User: The target is a DUF4287 domain-containing protein from Actinomycetes, and the binder is an antibody Fv.

Target sequence: MSFQAYLDNAEKQTGITPRAFLDLAAAKNLTKPGEIIAWLKEEHTLGHGHATAIARLITKGPEFIAEHHTGGAALHLDGLAARP

Starting Fv: VH: EVQLVQSGAEVKKPGSSVKVSCKASGYTFKDYAISWVRQAPGQGLEWMGEIIIGLGLAYYAQKFQGRVTITADESTSTAYMELSSLRSEDTAVYYCARRRDDDTGALDYWGQGTLVTVSS VL: NFMLTQPHSVSESPGKTVTISCTRSSGSIGRSPVQWYQQRPGSAPTTVIYRNSERPSGVPDRFSGSIDSSSNSASLTISGLKTEDEADYYCQSEDARRQSLVFGGGTKLTVL

Structure prediction before any mutation:
Amino acid sequence: MSFQAYLDNAEKQTGITPRAFLDLAAAKNLTKPGEIIAWLKEEHTLGHGHATAIARLITKGPEFIAEHHTGGAALHLDGLAARP
Amino acid sequence: EVQLVQSGAEVKKPGSSVKVSCKASGYTFKDYAISWVRQAPGQGLEWMGEIIIGLGLAYYAQKFQGRVTITADESTSTAYMELSSLRSEDTAVYYCARRRDDDTGALDYWGQGTLVTVSS
Amino acid sequence: NFMLTQPHSVSESPGKTVTISCTRSSGSIGRSPVQWYQQRPGSAPTTVIYRNSERPSGVPDRFSGSIDSSSNSASLTISGLKTEDEADYYCQSEDARRQSLVFGGGTKLTVL
Repeated sequence: MSFQAYLDNAEKQTGITPRAFLDLAAAKNLTKPGEIIAWLKEEHTLGHGHATAIARLITKGPEFIAEHHTGGAALHLDGLAARP
Repeated sequence: EVQLVQSGAEVKKPGSSVKVSCKASGYTFKDYAISWVRQAPGQGLEWMGEIIIGLGLAYYAQKFQGRVTITADESTSTAYMELSSLRSEDTAVYYCARRRDDDTGALDYWGQGTLVTVSS
Repeated sequence: NFMLTQPHSVSESPGKTVTISCTRSSGSIGRSPVQWYQQRPGSAPTTVIYRNSERPSGVPDRFSGSIDSSSNSASLTISGLKTEDEADYYCQSEDARRQSLVFGGGTKLTVL
């Protein structure tokens, strides 16, 4: 399961896009990886891998993920409905 | 059937490093996390860290931060644990184990263990 | 990380029932599912309980697990003890905030 597949599946499970998770974390002032993972598991019922992927996106940003985790491929953050 | 097969026993000197391999078969390697757990003689189980294969992300227990590196090679379905700056207290059996699923933190399949002996 | 505290040893006679406790030092025991592993001498651990109370295929129903919020603990109960149950038993759960798994110290079960 690729990084993008973790994001896509988290959206399928929660109805929340990766960009919406970024906005929610910012609104809550969540910046520490452990706090973010606990929040995602407790409030959004995400499993460990899916919560970890979103937490990494929140803490490092999409350019970092593209460079280090996807081999340069840009992430799709705006939801499954917005993809071609 | 799911199997985790580890590399053979090692004898190491203090100050050196060891790298233990864990070859997985019988399932889609990229879909699971692999944990590393050690057990010193007569002692309990001690979690060292894990790698979420599909994300390429590894996490370590605070005790081992800076000395342990956990990696994976998807092309060979093999996970690795490298422990550096070895001391006699690092003498233990080292296990790899597969995380069953995303929800529970359960380890459902274990490798046979690799004895690492650190002595001068 | 929080700690999981188990008794060092327990003993009981064949045919009887034993309960092994696992007490969580901080945060609720119910926050993360608890697993139990059996380890016989010279062997890798095997799962006897996962998700607090579930048994993997092949584990006899005389093994049961529970949690108790009032004592902040999990318990493994083995009824109808057999000499083959003599082993070390470990509880385990996840510390999401520390991104880590936590094992209890282990309990040596002796079947007299």

Where is the site?

Reply: It is mostly helical, covering target residues between P33 and R56, including the loop at T45 to G47, along with the N-terminus and H69. Antibody residues are marked heavy or light, and unmarked ones belong to the target. Numbering is sequential along each chain. Every verdict on binding comes from a prediction, so structures and outcomes alike are computed, not measured.

User: What does heavy R99Y + light R31N do in the first round?

Reply: The modelled interface deteriorates, so the starting design stays. Heavy R99 rests against H48, whereas tyrosine finds no steady contact. Neutral light N31 cannot keep arginine's salt bridge to E42, and light E94 loses its hydrogen bond to H48. Either edit could be responsible.

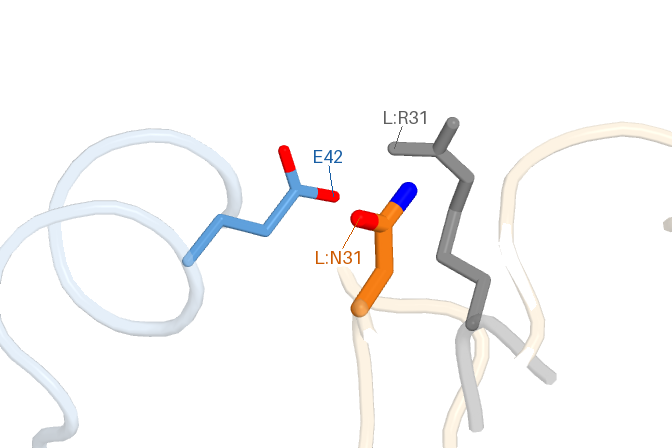
Light R31N is shown near E42, with the old side chain gray, the new one orange and target residues blue. These views use one predicted model apiece and draw its polar contacts as dashes; only those that persist from model to model count as bonds in the text.

User: What about heavy L55I + heavy L57K?

Reply: It scores below the start and is dropped. Heavy L55 originally nestles among F3, Y6, T52 and A53, and heavy L57 lies against R56 and H69. The variant adopts a different pose, with isoleucine at G34 and E35 and lysine salt-bridged to E42. These contacts apparently make a poor substitute for the leucines' fit.

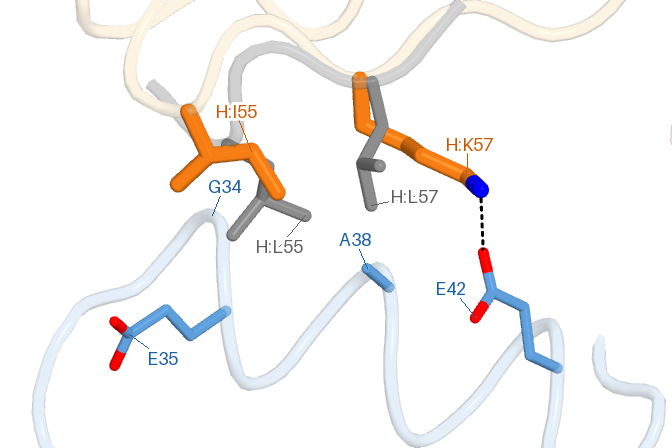
Heavy L55I + heavy L57K appear with G34, E35, A38 and E42, the old binder laid onto the new pose.

User: And heavy K30H + heavy L57H + heavy R99S?

Reply: The modelled interface deteriorates sharply, and the start stays. The histidines hydrogen-bond to the M1 backbone and R56, respectively, and heavy Y59 gains contacts. However, the short serine gives up arginine's contact with H48, and heavy L55 loses its backbone hydrogen bond to H69. Those losses may outweigh the gains.

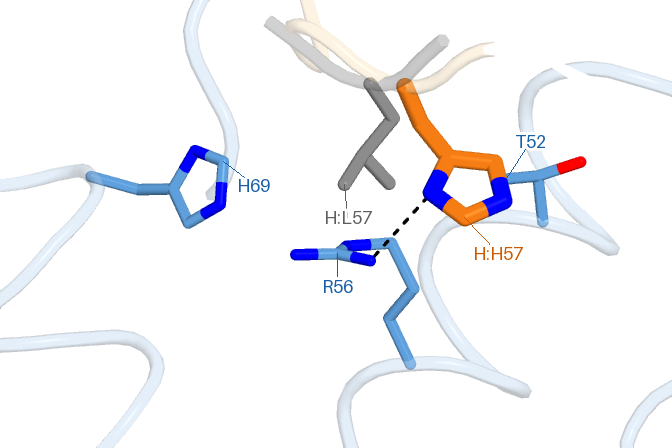
Heavy L57H is drawn with T52, R56 and H69.

User: How does heavy I53P + heavy L57F fare?

Reply: It scores about level with the start and is not kept. Neither residue at heavy position 53 has a steady target contact. Phenylalanine preserves leucine's contacts with R56 and H69 and adds T52, suggesting room for a larger hydrophobic group. Elsewhere, gains and losses are mixed.

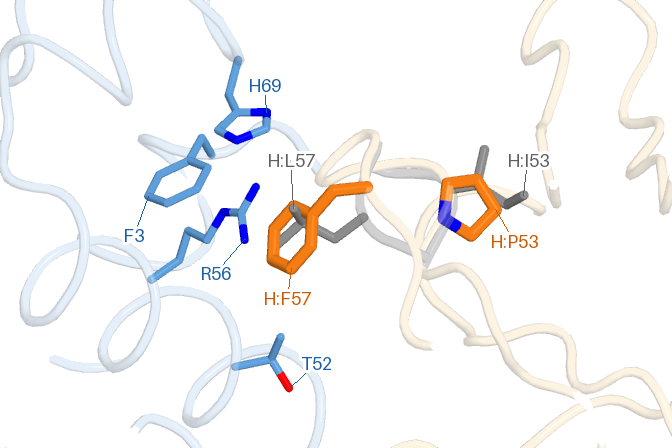
Heavy I53P + heavy L57F are shown with F3, T52, R56 and H69.

User: What happens with heavy D102M + heavy D103Q?

Reply: The outcome is essentially unchanged, so the start remains the best design so far. Methionine gives up aspartate's side-chain hydrogen bonds to H48, G49 and H50, but keeps the backbone bond to H48 and lies along G47 to G49, which may compensate. Heavy position 103 only grazes the target either way.

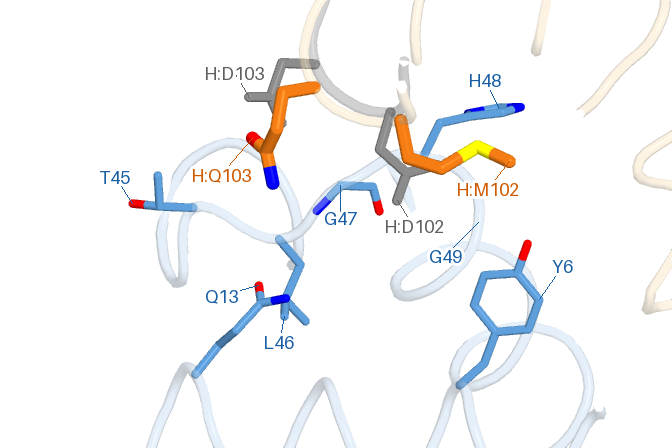
Heavy D102M + heavy D103Q appear with Y6, Q13 and T45 through G49.

User: What comes of heavy K30N + heavy R99H?

Reply: This round scores far below the start and is discarded. The original lysine and arginine touch M1 and H48, respectively. The variant cannot be placed reliably on the target, so there are no new contacts to interpret.

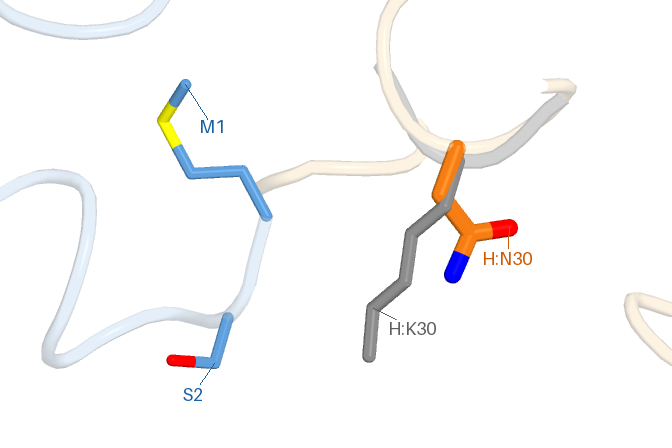
Heavy K30N is shown near M1 and S2, with the variant laid onto the earlier design's pose.

User: And heavy I52L + light Q99N?

Reply: The modelled interface improves, making this the best design so far. Leucine covers H48 and T52 as isoleucine does, while the shorter asparagine only brushes I37. The benefit may be indirect: light R97 gains a salt bridge to E35, heavy D103 meets K41, and heavy R99 hydrogen-bonds to H48 as light E94 lets go of it.

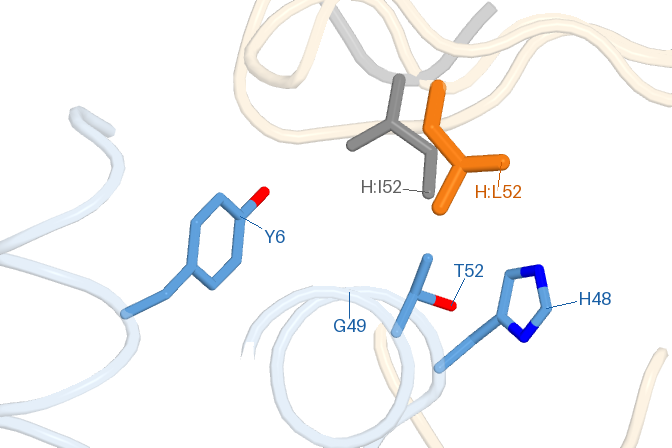
Heavy I52L is drawn with Y6, H48, G49 and T52.

User: On that design, what does heavy L52I + heavy D103L + heavy G105N do?

Reply: It scores above the best design so far, and all three edits carry forward. The restored isoleucine still touches H48 and T52. Heavy position 103 leaves K41, and neither it nor heavy N105 has a steady target contact. Heavy D102 loses its backbone bond to H48, but new hydrogen bonds join heavy D101 to the G49 backbone, heavy K30 to M1, and light N99 to H48. A resettled heavy CDR3 loop may explain the gain.

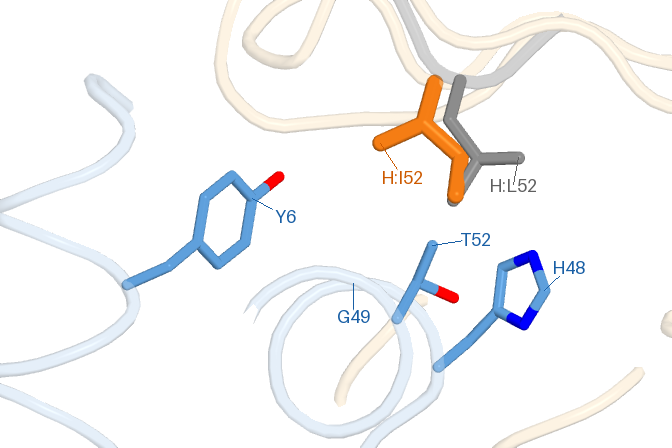
Heavy L52I appears with Y6, H48, G49 and T52.

User: How about heavy D101N + light A96V?

Reply: The modelled interface holds about steady, and neither edit is kept. Aspartate hydrogen-bonds to H50 and the backbones of H48 and G49; asparagine retains the G49 bond and adds one to Y6. The bulkier valine extends alanine's contact with A38 to I37 and K41, while light N99 loses its H48 bond. These exchanges may cancel out.

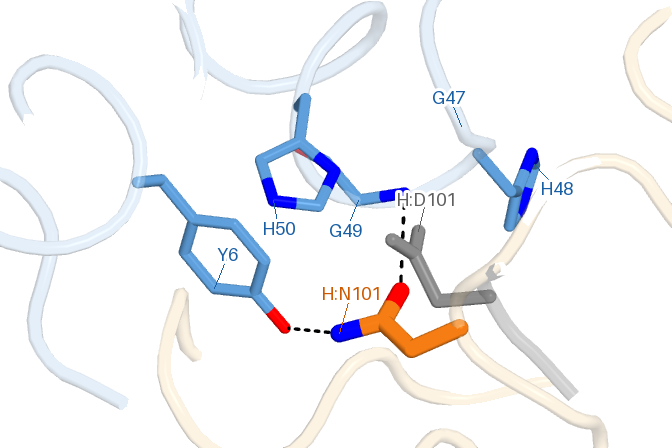
Heavy D101N is shown with Y6 and G47 through H50.

User: What does a round of light R98A + light N99Q bring?

Reply: The modelled interface improves, and this becomes the best design so far. The restored glutamine trades asparagine's hydrogen bond to H48 for contact with I37. Light position 98 has no steady target contact as arginine or alanine. The contacts do not clearly explain the gain, and neither edit can be credited alone.

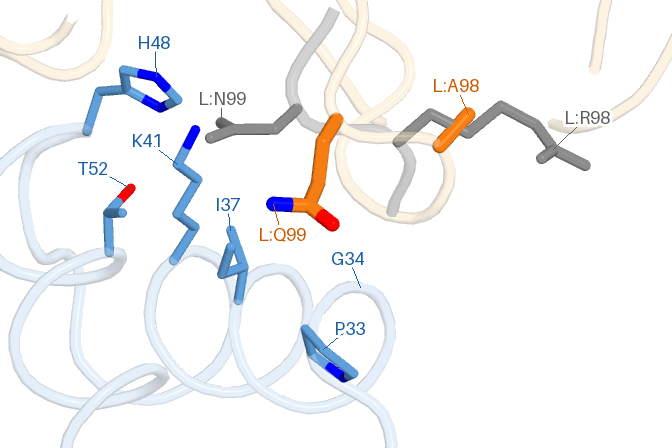
Light R98A + light N99Q are drawn with P33, G34, I37, K41, H48 and T52.

User: And heavy D101S + heavy D102F + light Q99N?

Reply: It scores far below the best design so far and is dropped. Phenylalanine spreads over Y6 and G47 to G49, where heavy D102 now makes only glancing contact. But serine loses heavy D101's hydrogen bonds, and light N99 loosens from I37. Heavy K30, heavy E50 and heavy L55 also shed contacts. The added ring apparently cannot make up for this.

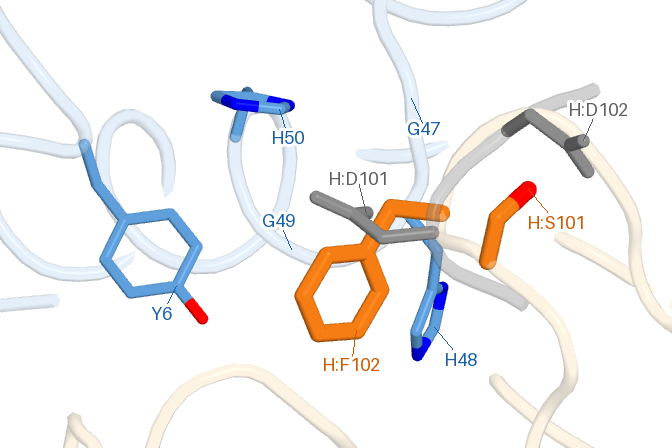
Heavy D101S + heavy D102F appear with Y6 and G47 through H50.

User: What about light R31N + light E94D?

Reply: The modelled interface deteriorates greatly, so neither carries forward. Asparagine touches E42 without arginine's salt bridge, while aspartate keeps glutamate's bridge to K41. Heavy E50, heavy I52 and heavy R99 all lose contacts with H48. The missing charge may matter, and the shorter acid may shift how the Fv sits.

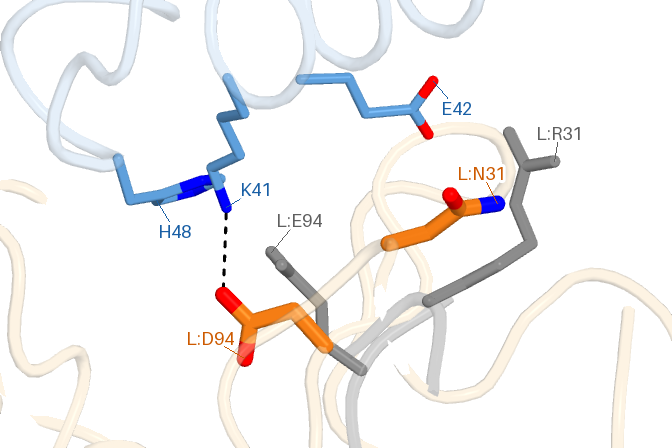
Light R31N + light E94D are shown with K41, E42 and H48.

User: How does heavy I53L + heavy L103D do?

Reply: It scores below the best design so far, which stays. Heavy position 53 still lacks a steady contact, and aspartate touches T45 as leucine does. Heavy D101, however, loses its bonds to H48 and H50, and heavy K30 its backbone bond to M1. Another negative charge may unsettle this acidic loop, though that edit is not isolated.

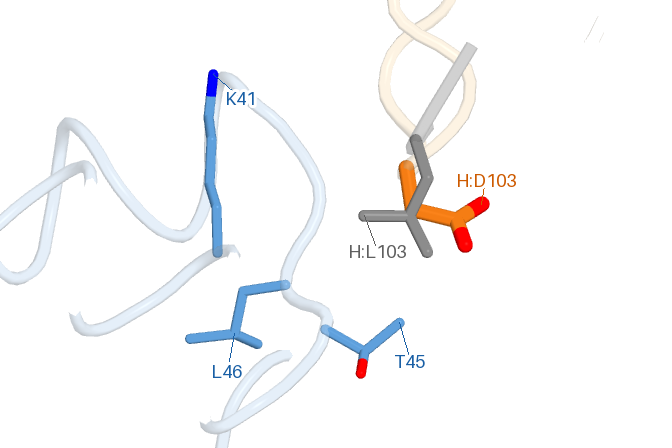
Heavy L103D is drawn with K41, T45 and L46.

User: What follows from heavy K30L + heavy D102F?

Reply: The modelled interface deteriorates steeply, and both are discarded. Leucine still touches M1 but lacks lysine's backbone hydrogen bond. Phenylalanine again covers Y6 and G47 to G49, while heavy E50, heavy I52 and heavy R99 lose contacts with H48. The ring may gain its place at their expense.

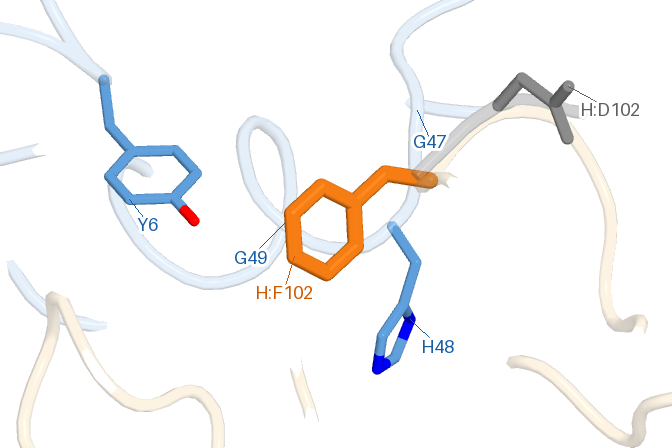
Heavy D102F appears with Y6, G47, H48 and G49.

User: And heavy K30P + heavy D101G?

Reply: This pair scores far below the best design so far and is not kept. Proline only skims M1 and Y6, losing the backbone bond to M1. Glycine has no side chain to reproduce aspartate's hydrogen bonds to H48, G49 and H50, and heavy E50 fits less closely against H48. Either edit could contribute.

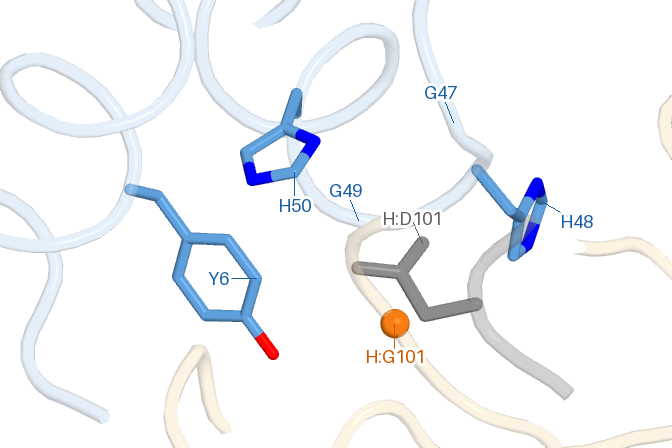
Heavy D101G is shown with Y6 and G47 through H50.

User: Which design is best overall?

Reply: The design from round ten scores far above the start and has a confidently predicted interface. Its net edits are heavy D103L + heavy G105N + light R98A. Of these, only heavy L103 steadily touches the target, at T45, so the benefit may come largely from how the loops sit.

Final Fv: VH: EVQLVQSGAEVKKPGSSVKVSCKASGYTFKDYAISWVRQAPGQGLEWMGEIIIGLGLAYYAQKFQGRVTITADESTSTAYMELSSLRSEDTAVYYCARRRDDLTNALDYWGQGTLVTVSS VL: NFMLTQPHSVSESPGKTVTISCTRSSGSIGRSPVQWYQQRPGSAPTTVIYRNSERPSGVPDRFSGSIDSSSNSASLTISGLKTEDEADYYCQSEDARAQSLVFGGGTKLTVL

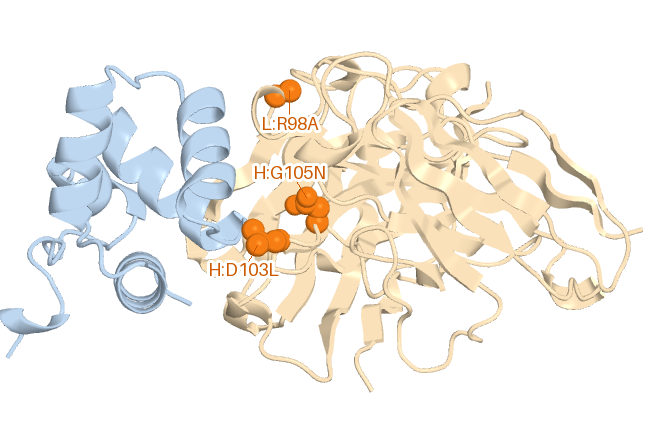
The whole final complex shows the target in pale blue and the binder in pale orange, with side chains that differ from the start as orange spheres.

User: What does this target want from a binder?

Reply: The predictions favor surrounding H48 with hydrogen-bonding heavy E50 and heavy R99 and hydrophobic heavy I52. They also favor a hydrogen-bond acceptor at heavy position 101, where aspartate suits the backbone at the start of the H48 helix and asparagine appears tolerated. Hydrophobic heavy L55 fits the patch of F3, Y6, T52 and A53, while heavy position 57 accommodates leucine or phenylalanine. Heavy K30 and heavy D31 hold M1. The light chain supplies complementary charges, pairing light R31 with E42, light E94 with K41 and light R97 with E35.

Because the edits come in groups, these preferences are inferences. Still, every variant replacing heavy K30, heavy R99 or light R31 scores lower, as do those with serine or glycine at heavy position 101 or phenylalanine at heavy position 102. The predictions favor avoiding those edits and preserving the contacts around H48 while varying the loop positions nearby.